# Designing a minibinder against leghemoglobin 3

A lone histidine stands among the largely nonpolar side chains of a helical site on leghemoglobin 3, an oxygen-binding plant globin from the Pentapetalae. This site is the target for a 63-residue minibinder.

Target sequence: MVAFTEKQDALVSSSFEAFKANIPQYSVVFYTSILEKAPAAKDLFSFLANGVDPTNPKLTGHAEKLFALVRDSAGQLKASGTVVADAALGSVHAQKAVTDPQFVVVKEALLKTIKAAVGDKWSDELSRAWEVAYDELAAAIKKA

Starting binder: SREEMIMAKMAYAKRMIRMLKRELKAGGLGRFERKEKEILLFLMKLKYAILSRDLAEERRRNQ

This is the structural model for those sequences.
């Protein structure tokens, strides 16, 4: 809530490396979860037109970019310390309730994907760390 | 009405999608700025898809 700890950053970092170990597989988990909640998205994204194809570089590249941005958000939160009141990160507290459905659908898909990537190492603490990093990124994107 | 509210949100999302597509096509973006706009475009398209579902449900409810 207030600050992003070194432990939270380390948890996000290590699980992001697990995601990167098989981006095609975990991209499929991610976009399959998205389409379960929003099937009409298939018609709006060219990289989904022929299904959730792990060999499609637009699909896997898109997934990697998103997860990397969330990972970078964690790093920025950790580096910024306990005071996050400015425009870039200052809205974490005010934006914990980012409830717009597109942000919620993506957050749920992201957490499901990280859980798949880490298997037995999944924990509420790990899940919370990704959620905080994601919510901060979502808040920054919404403001921009 | 609720239907009109959903349609207004869809119109806004569509305008944002068009704007983002133009910005991404025009060039001149830094690498991080481009990544952020690509993700925002993804999010706006997803918003539109969800709103389309909501509109269809609202129209059925009002029959």

None of these binders has been made or assayed, so all structures and binding effects are predictions.

The binder meets the site with its second helix, placing its Phe42 against that histidine, target His62. Every mutation below lies in this binder helix. Each design is built on, and compared with, the best one so far, called the template.

## 1. Leu40Tyr

Binder Leu40 only grazes target Ile141. With tyrosine in its place, predicted binding is about the same. The ring rests against target Leu89 and Ile141, but the added contact brings no clear benefit, and the starting binder remains the template.

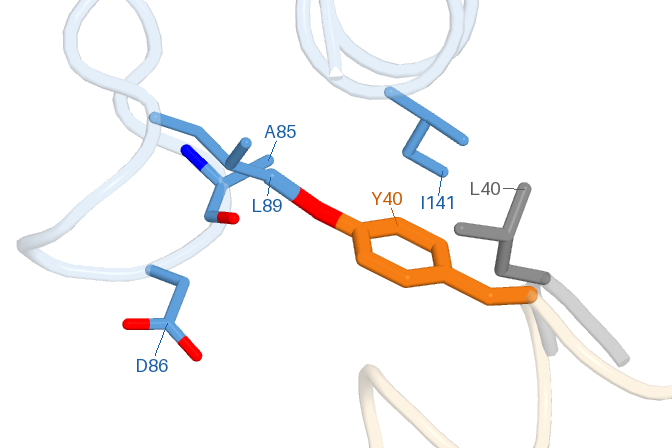
Leu40Tyr near target Ala85, Asp86, Leu89 and Ile141, with the old side chain gray, the new one orange and target residues blue. Each close-up shows one of several predicted models, with close polar atoms joined by dashes; only those that persist from model to model count as bonds in the text.

## 2. Phe32Val

Valine replaces binder Phe32, which has no lasting contact with the target. The modelled interface is neither better nor worse, so the template stands. Val32 touches target Asp86, and binder Glu36 now meets target Leu69. These contacts may be too peripheral to matter.

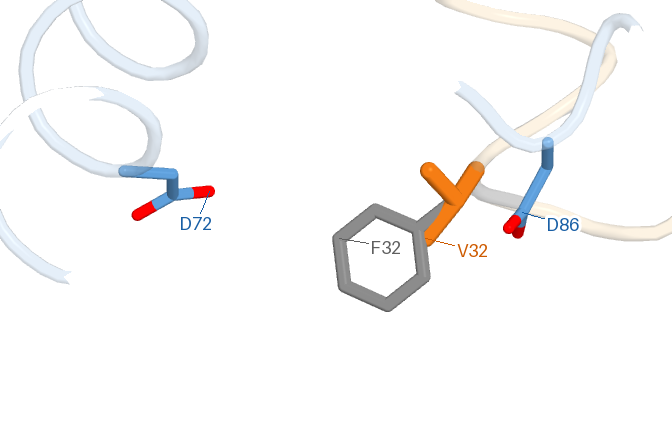
Phe32Val with target Asp72 and Asp86.

## 3. Glu38Arg + Glu57Arg

Two binder charges are reversed: Glu38 forms a salt bridge with target Lys65, while Glu57 has no regular partner on the target. Predicted binding hardly changes, and neither mutation is kept.

Neither arginine settles against the target, and nearby packing rearranges a little. Since the salt bridge disappears without a net penalty, it probably contributes little, as is common for ion pairs exposed to water.

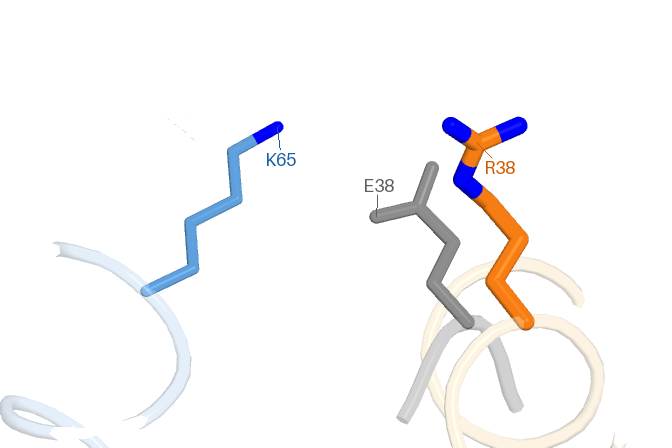
Glu38Arg beside target Lys65.

## 4. Ile39Tyr + Ala49Trp

Aromatic rings replace binder Ile39, which lies against target Leu66 and Leu69, and binder Ala49, which faces target Ala40 and Ala41. The pair is computed to be unfavorable and is dropped.

The binder can no longer be placed reliably, so contacts cannot explain the result. A hydroxyl among leucines or a bulky ring in an alanine's space could be responsible, but this design cannot separate them.

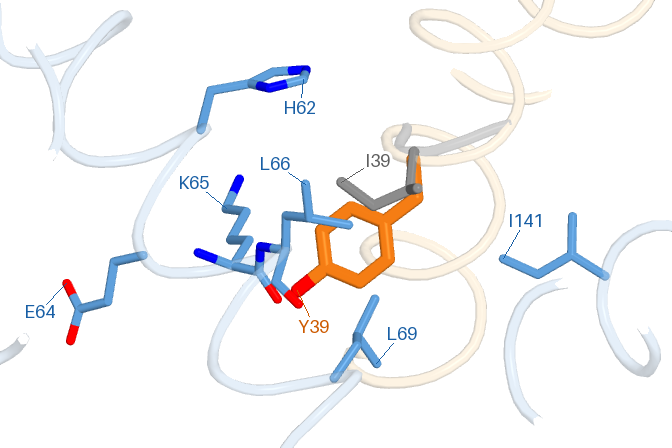
Ile39Tyr, laid onto the template's pose, near target His62, Lys65, Leu66 and Leu69.

## 5. Ile39Phe

Binder Ile39, next to target Leu66 and Leu69, now becomes phenylalanine. Predicted binding is stronger, and this design becomes the template.

Phe39 keeps both leucines and extends to target Leu137 and Ile141, while binder Phe42 gains target Leu66. The longer, wholly nonpolar side chain probably fills a hydrophobic pocket that isoleucine only partly occupies.

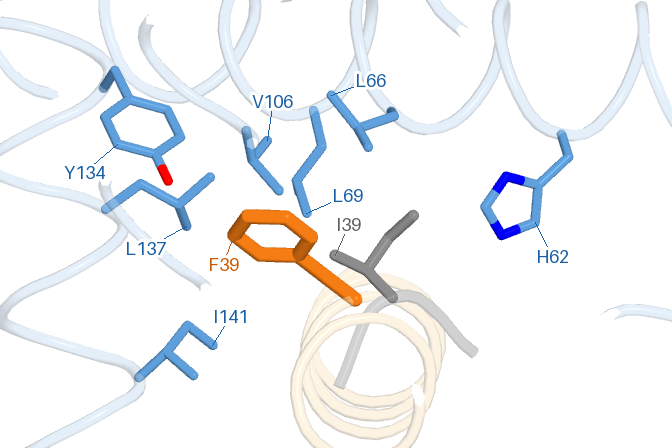
Ile39Phe among target Leu66, Leu69, Leu137 and Ile141.

## 6. Leu40Ser + Phe42Val

Both mutations shrink a binder side chain. Leu40 touches target Ile141, and Phe42 nestles among target Tyr31, Phe45, His62, Leu66 and Val106. The modelled interface deteriorates sharply, and the template is retained.

The binder adopts a different pose, with Val42 on target Gln102 and Phe103 and Ser40 just brushing target Leu44. This suggests that the Phe42 ring anchors the helix, although the serine may share the blame.

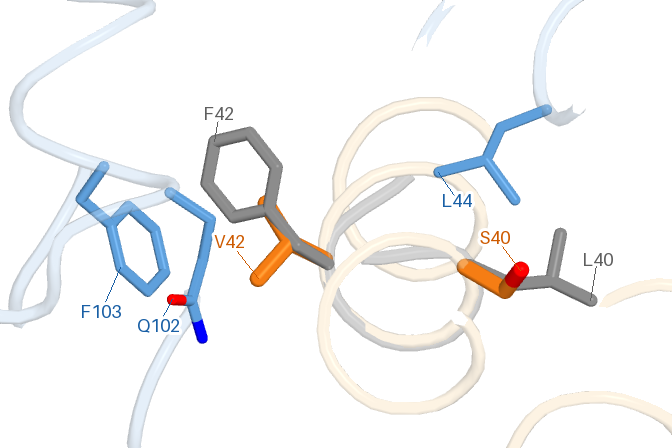
Leu40Ser + Phe42Val with target Leu44, Gln102 and Phe103, the old binder laid onto the new pose.

## 7. Glu36His

Histidine replaces binder Glu36, which rests on target Ile141. The mutation is computed to be favorable and joins Phe39 in the template.

His36 touches target Leu69 as well as Ile141. A mostly neutral ring plausibly suits these nonpolar neighbors better than a carboxylate, which is costly to strip of water.

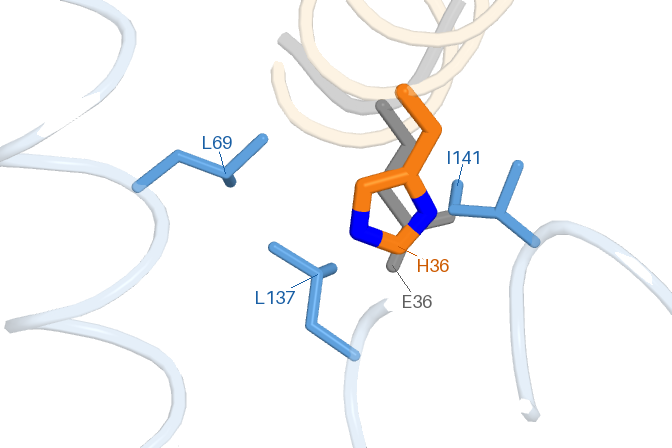
Glu36His with target Leu69, Leu137 and Ile141.

## 8. Lys47Leu

Binder Lys47, lying along target Gln102, is changed to leucine. Predicted binding stays roughly level, and the template keeps its lysine.

Leu47 meets the same glutamine, so this contact apparently needs no charge. Elsewhere, binder His36 reaches target Leu89, binder Glu33 approaches the similarly charged target Asp86, and binder Glu38 loses its salt bridge.

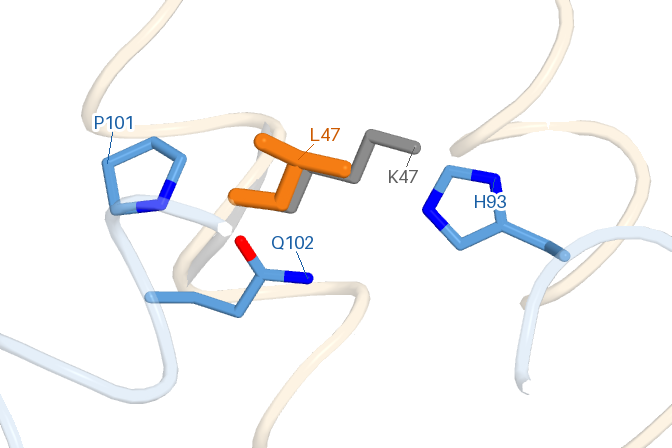
Lys47Leu near target His93, Pro101 and Gln102.

## 9. Phe39Leu + Ile50Thr

Binder Phe39 sits among target Leu66, Leu69, Leu137 and Ile141, and binder Ile50 covers target Pro101 and Gln102. With leucine and threonine in their places, predicted binding is much weaker, and both mutations are discarded.

Leu39 keeps the ring's partners, though it may fill the space less fully. Thr50 loses the isoleucine's partners and scarcely reaches target Ala38, while binder Leu46 lets go of target Gln102 and Val105. Looser packing at this end of the helix is a likely contributor, but neither mutation is tested alone.

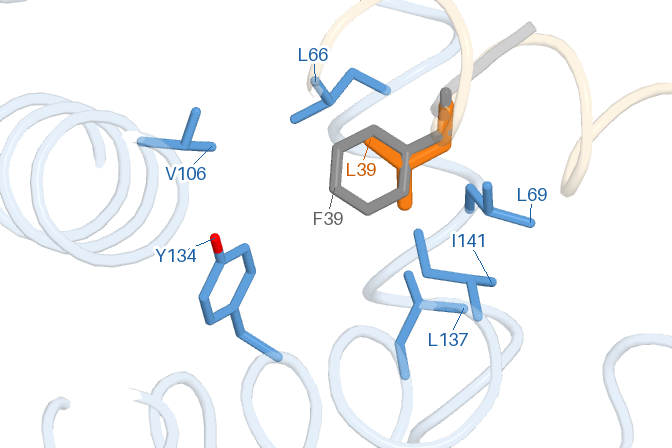
Phe39Leu among target Leu66, Leu69, Leu137 and Ile141.

## 10. Leu46Asn

Asparagine, similar in size but polar, replaces binder Leu46 between target Ile34, Gln102 and Val105. The change is computed to be strongly unfavorable and is not kept.

Asn46 touches only target Val106. Binder Leu43 also loses target Gln102, and binder Ile50 loses target Pro101. The amide probably gives up water without finding hydrogen-bond partners in this mostly nonpolar hollow.

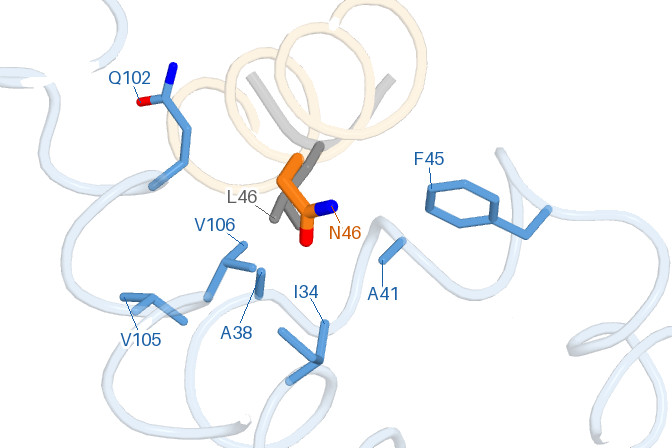
Leu46Asn with target Ile34, Gln102, Val105 and Val106.

## 11. Ala49Met

Binder Ala49 sets its methyl group against target Ala40 and Ala41. When it grows to methionine, the modelled interface deteriorates, so alanine stays.

Met49 adds contact with target Leu44, but binder Lys45 loses its hydrogen bond to that residue's backbone, and binder Tyr48 parts from it too. The longer side chain seems to crowd out its neighbors where the two proteins pass closely.

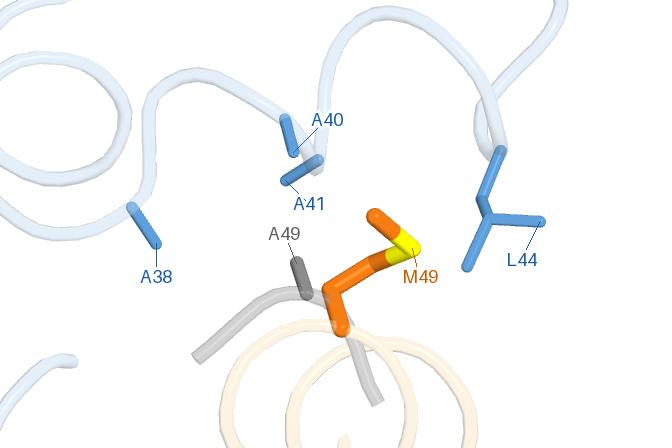
Ala49Met facing target Ala38, Ala40, Ala41 and Leu44.

## 12. Leu43Asn

Here asparagine replaces binder Leu43, which leans on target Gln102 and Phe103. Predicted binding is weaker, leaving the template unchanged.

Asn43 holds on to the target's phenylalanine but loses the glutamine, and the salt bridge from binder Glu38 is also absent. A polar amide is presumably a poorer cover for the aromatic ring than leucine is.

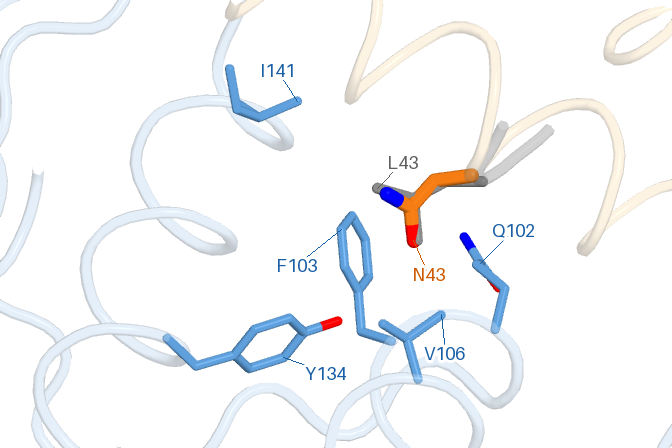
Leu43Asn near target Gln102, Phe103 and Val106.

## 13. Phe39Tyr

This mutation adds a hydroxyl to binder Phe39, in the pocket of target Leu66, Leu69, Leu137 and Ile141. The modelled interface deteriorates markedly, and phenylalanine is retained.

Tyr39 makes a hydrogen bond to target Tyr134 but loses target Ile141, and binder Phe42 loses target Tyr31. The new bond probably cannot repay the cost of burying the hydroxyl and disturbing the packing. Tyrosine at this position may therefore have contributed to the result of design 4.

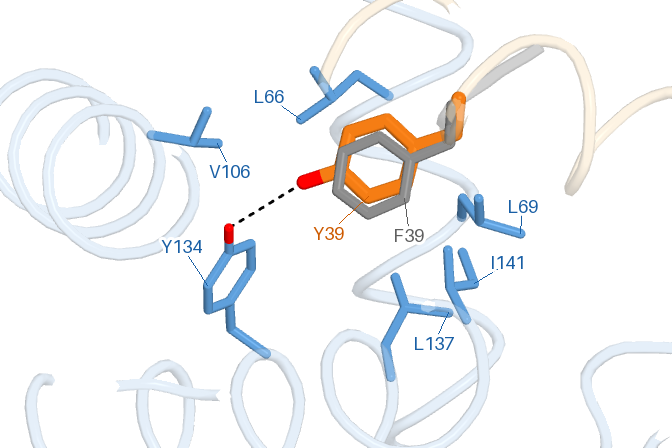
Phe39Tyr with target Leu66, Leu69, Tyr134, Leu137 and Ile141.

## 14. Phe39Trp

Binder Phe39, in the same pocket of target leucines and isoleucine, is enlarged to tryptophan. Predicted binding is far weaker, so the template stands.

Trp39 keeps all of the ring's partners and adds target Val106 and Tyr134, while binder Glu38 loses its salt bridge. These contacts alone do not explain the drop. The indole may be too large to sit comfortably, in which case extra neighbors reflect crowding.

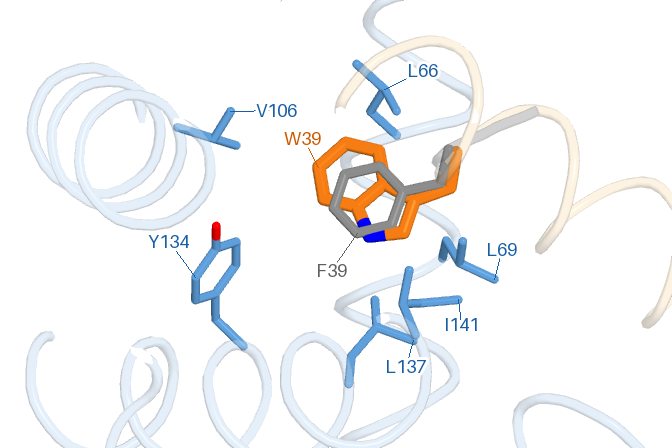
Phe39Trp among target Leu66, Leu69, Val106, Tyr134, Leu137 and Ile141.

## 15. His36Met + Lys45Trp

Binder His36 touches target Leu69 and Ile141. Binder Lys45 lies across target Leu44 and Phe45 and donates a hydrogen bond to that leucine's backbone. Replacing them with methionine and tryptophan is computed to be unfavorable, and the pair is set aside.

Met36 trades target Ile141 for Ala85 and Leu137. Trp45 keeps the lysine's neighbors but lacks its hydrogen bond. Either change could account for the loss.

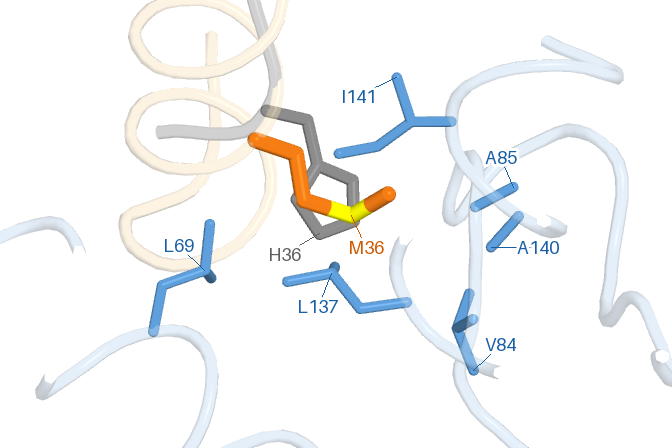
His36Met near target Leu69, Ala85, Leu137 and Ile141.

## 16. Glu38Gln

Glutamine removes the charge from binder Glu38, the salt-bridge partner of target Lys65. The change is computed to be about neutral and is not adopted. Gln38 makes only glancing contact with the lysine, supporting the inference from design 3 that this ion pair is dispensable.

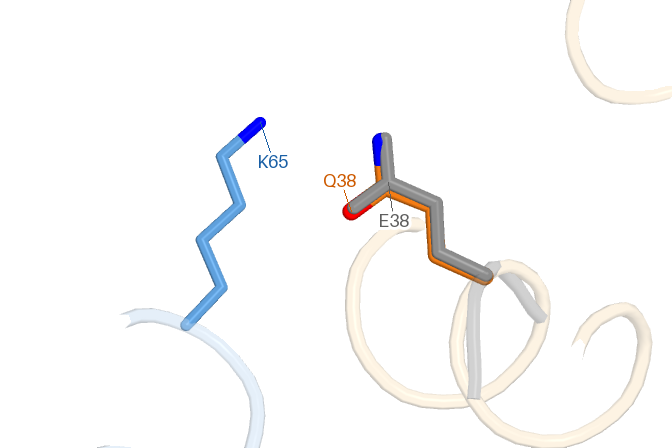
Glu38Gln beside target Lys65.

## 17. Lys47Leu + Ser52Ile

Two polar binder residues become nonpolar: Lys47, against target Gln102, and Ser52, which only skims target Ala40. The modelled interface improves, and both mutations enter the template.

Leu47 keeps the glutamine contact, and Ile52 now sits squarely on target Ala40. Lys47Leu alone makes little difference to the same template in design 8, so the gain probably comes from isoleucine covering the alanine, either by itself or together with Leu47.

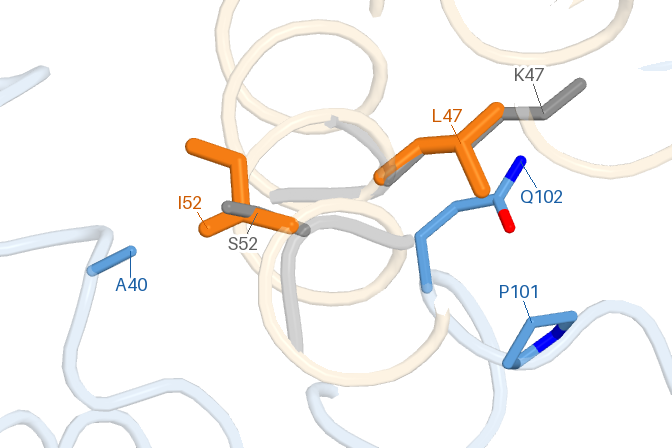
Lys47Leu + Ser52Ile with target Ala40, Pro101 and Gln102.

## 18. Phe39Ala + Leu40Phe

These mutations move the phenyl ring one position along the binder. In the template, Phe39 meets target Leu66, Leu69, Val106, Leu137 and Ile141, while binder Leu40 touches only the last of these. Predicted binding is much weaker, and neither mutation is carried forward.

The pose shifts, leaving Ala39 by target Lys65 and Leu69. Phe40 spreads over target Leu69, Asp86, Leu89, Leu137 and Ile141, but binder Leu43 comes away from target Gln102 and Phe103. A neighboring ring points in another direction from the helix and apparently cannot stand in for one in the pocket.

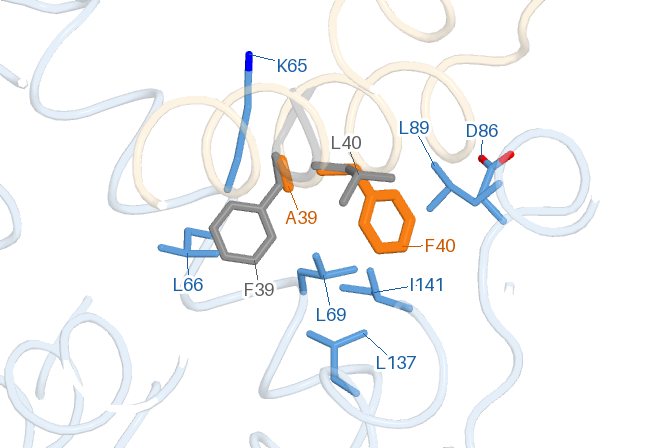
Phe39Ala + Leu40Phe with target Lys65, Leu69, Leu89, Leu137 and Ile141, the old binder laid onto the new pose.

## The final design

The best overall is design 17, which carries Glu36His + Ile39Phe + Lys47Leu + Ser52Ile. Its predicted binding is far stronger than that of the starting binder, and its interface is modelled with confidence.

Final binder: SREEMIMAKMAYAKRMIRMLKRELKAGGLGRFERKHKEFLLFLMKLLYAILIRDLAEERRRNQ

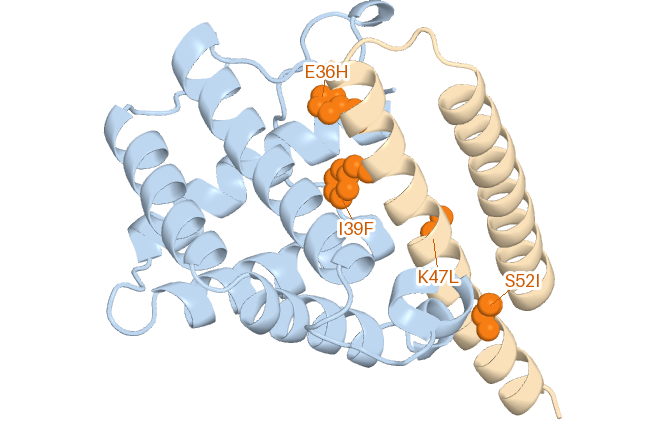
The whole final complex, with the target pale blue, the binder pale orange and the side chains that differ from the start as orange spheres.

## What this target wants from a binder

The predictions favor a helix with a closely fitted nonpolar face, carried by binder positions 39, 42, 43 and 46. Phenylalanine is the best residue tried at 39, in the pocket of target Leu66, Leu69, Leu137 and Ile141. Leucine suits position 46, against target Ile34 and Val105, and position 43, against target Phe103. Binder Phe42, beside target His62, and binder Ile50, on target Pro101, also look worth preserving, although the evidence for them comes from paired mutations.

Around this core, the models favor histidine over glutamate at binder position 36, a small alanine at 49, and isoleucine at 52, tested only alongside Leu47. Binder positions 32 and 38 appear tolerant, and the salt bridge to target Lys65 seems optional.

The predictions argue against tyrosine or tryptophan at 39, polar amides at 43 and 46, bulk at 49, and shrinking the core side chains. Extra contacts or a new hydrogen bond do not ensure stronger predicted binding: the side chain's size and polarity have to match the space it occupies.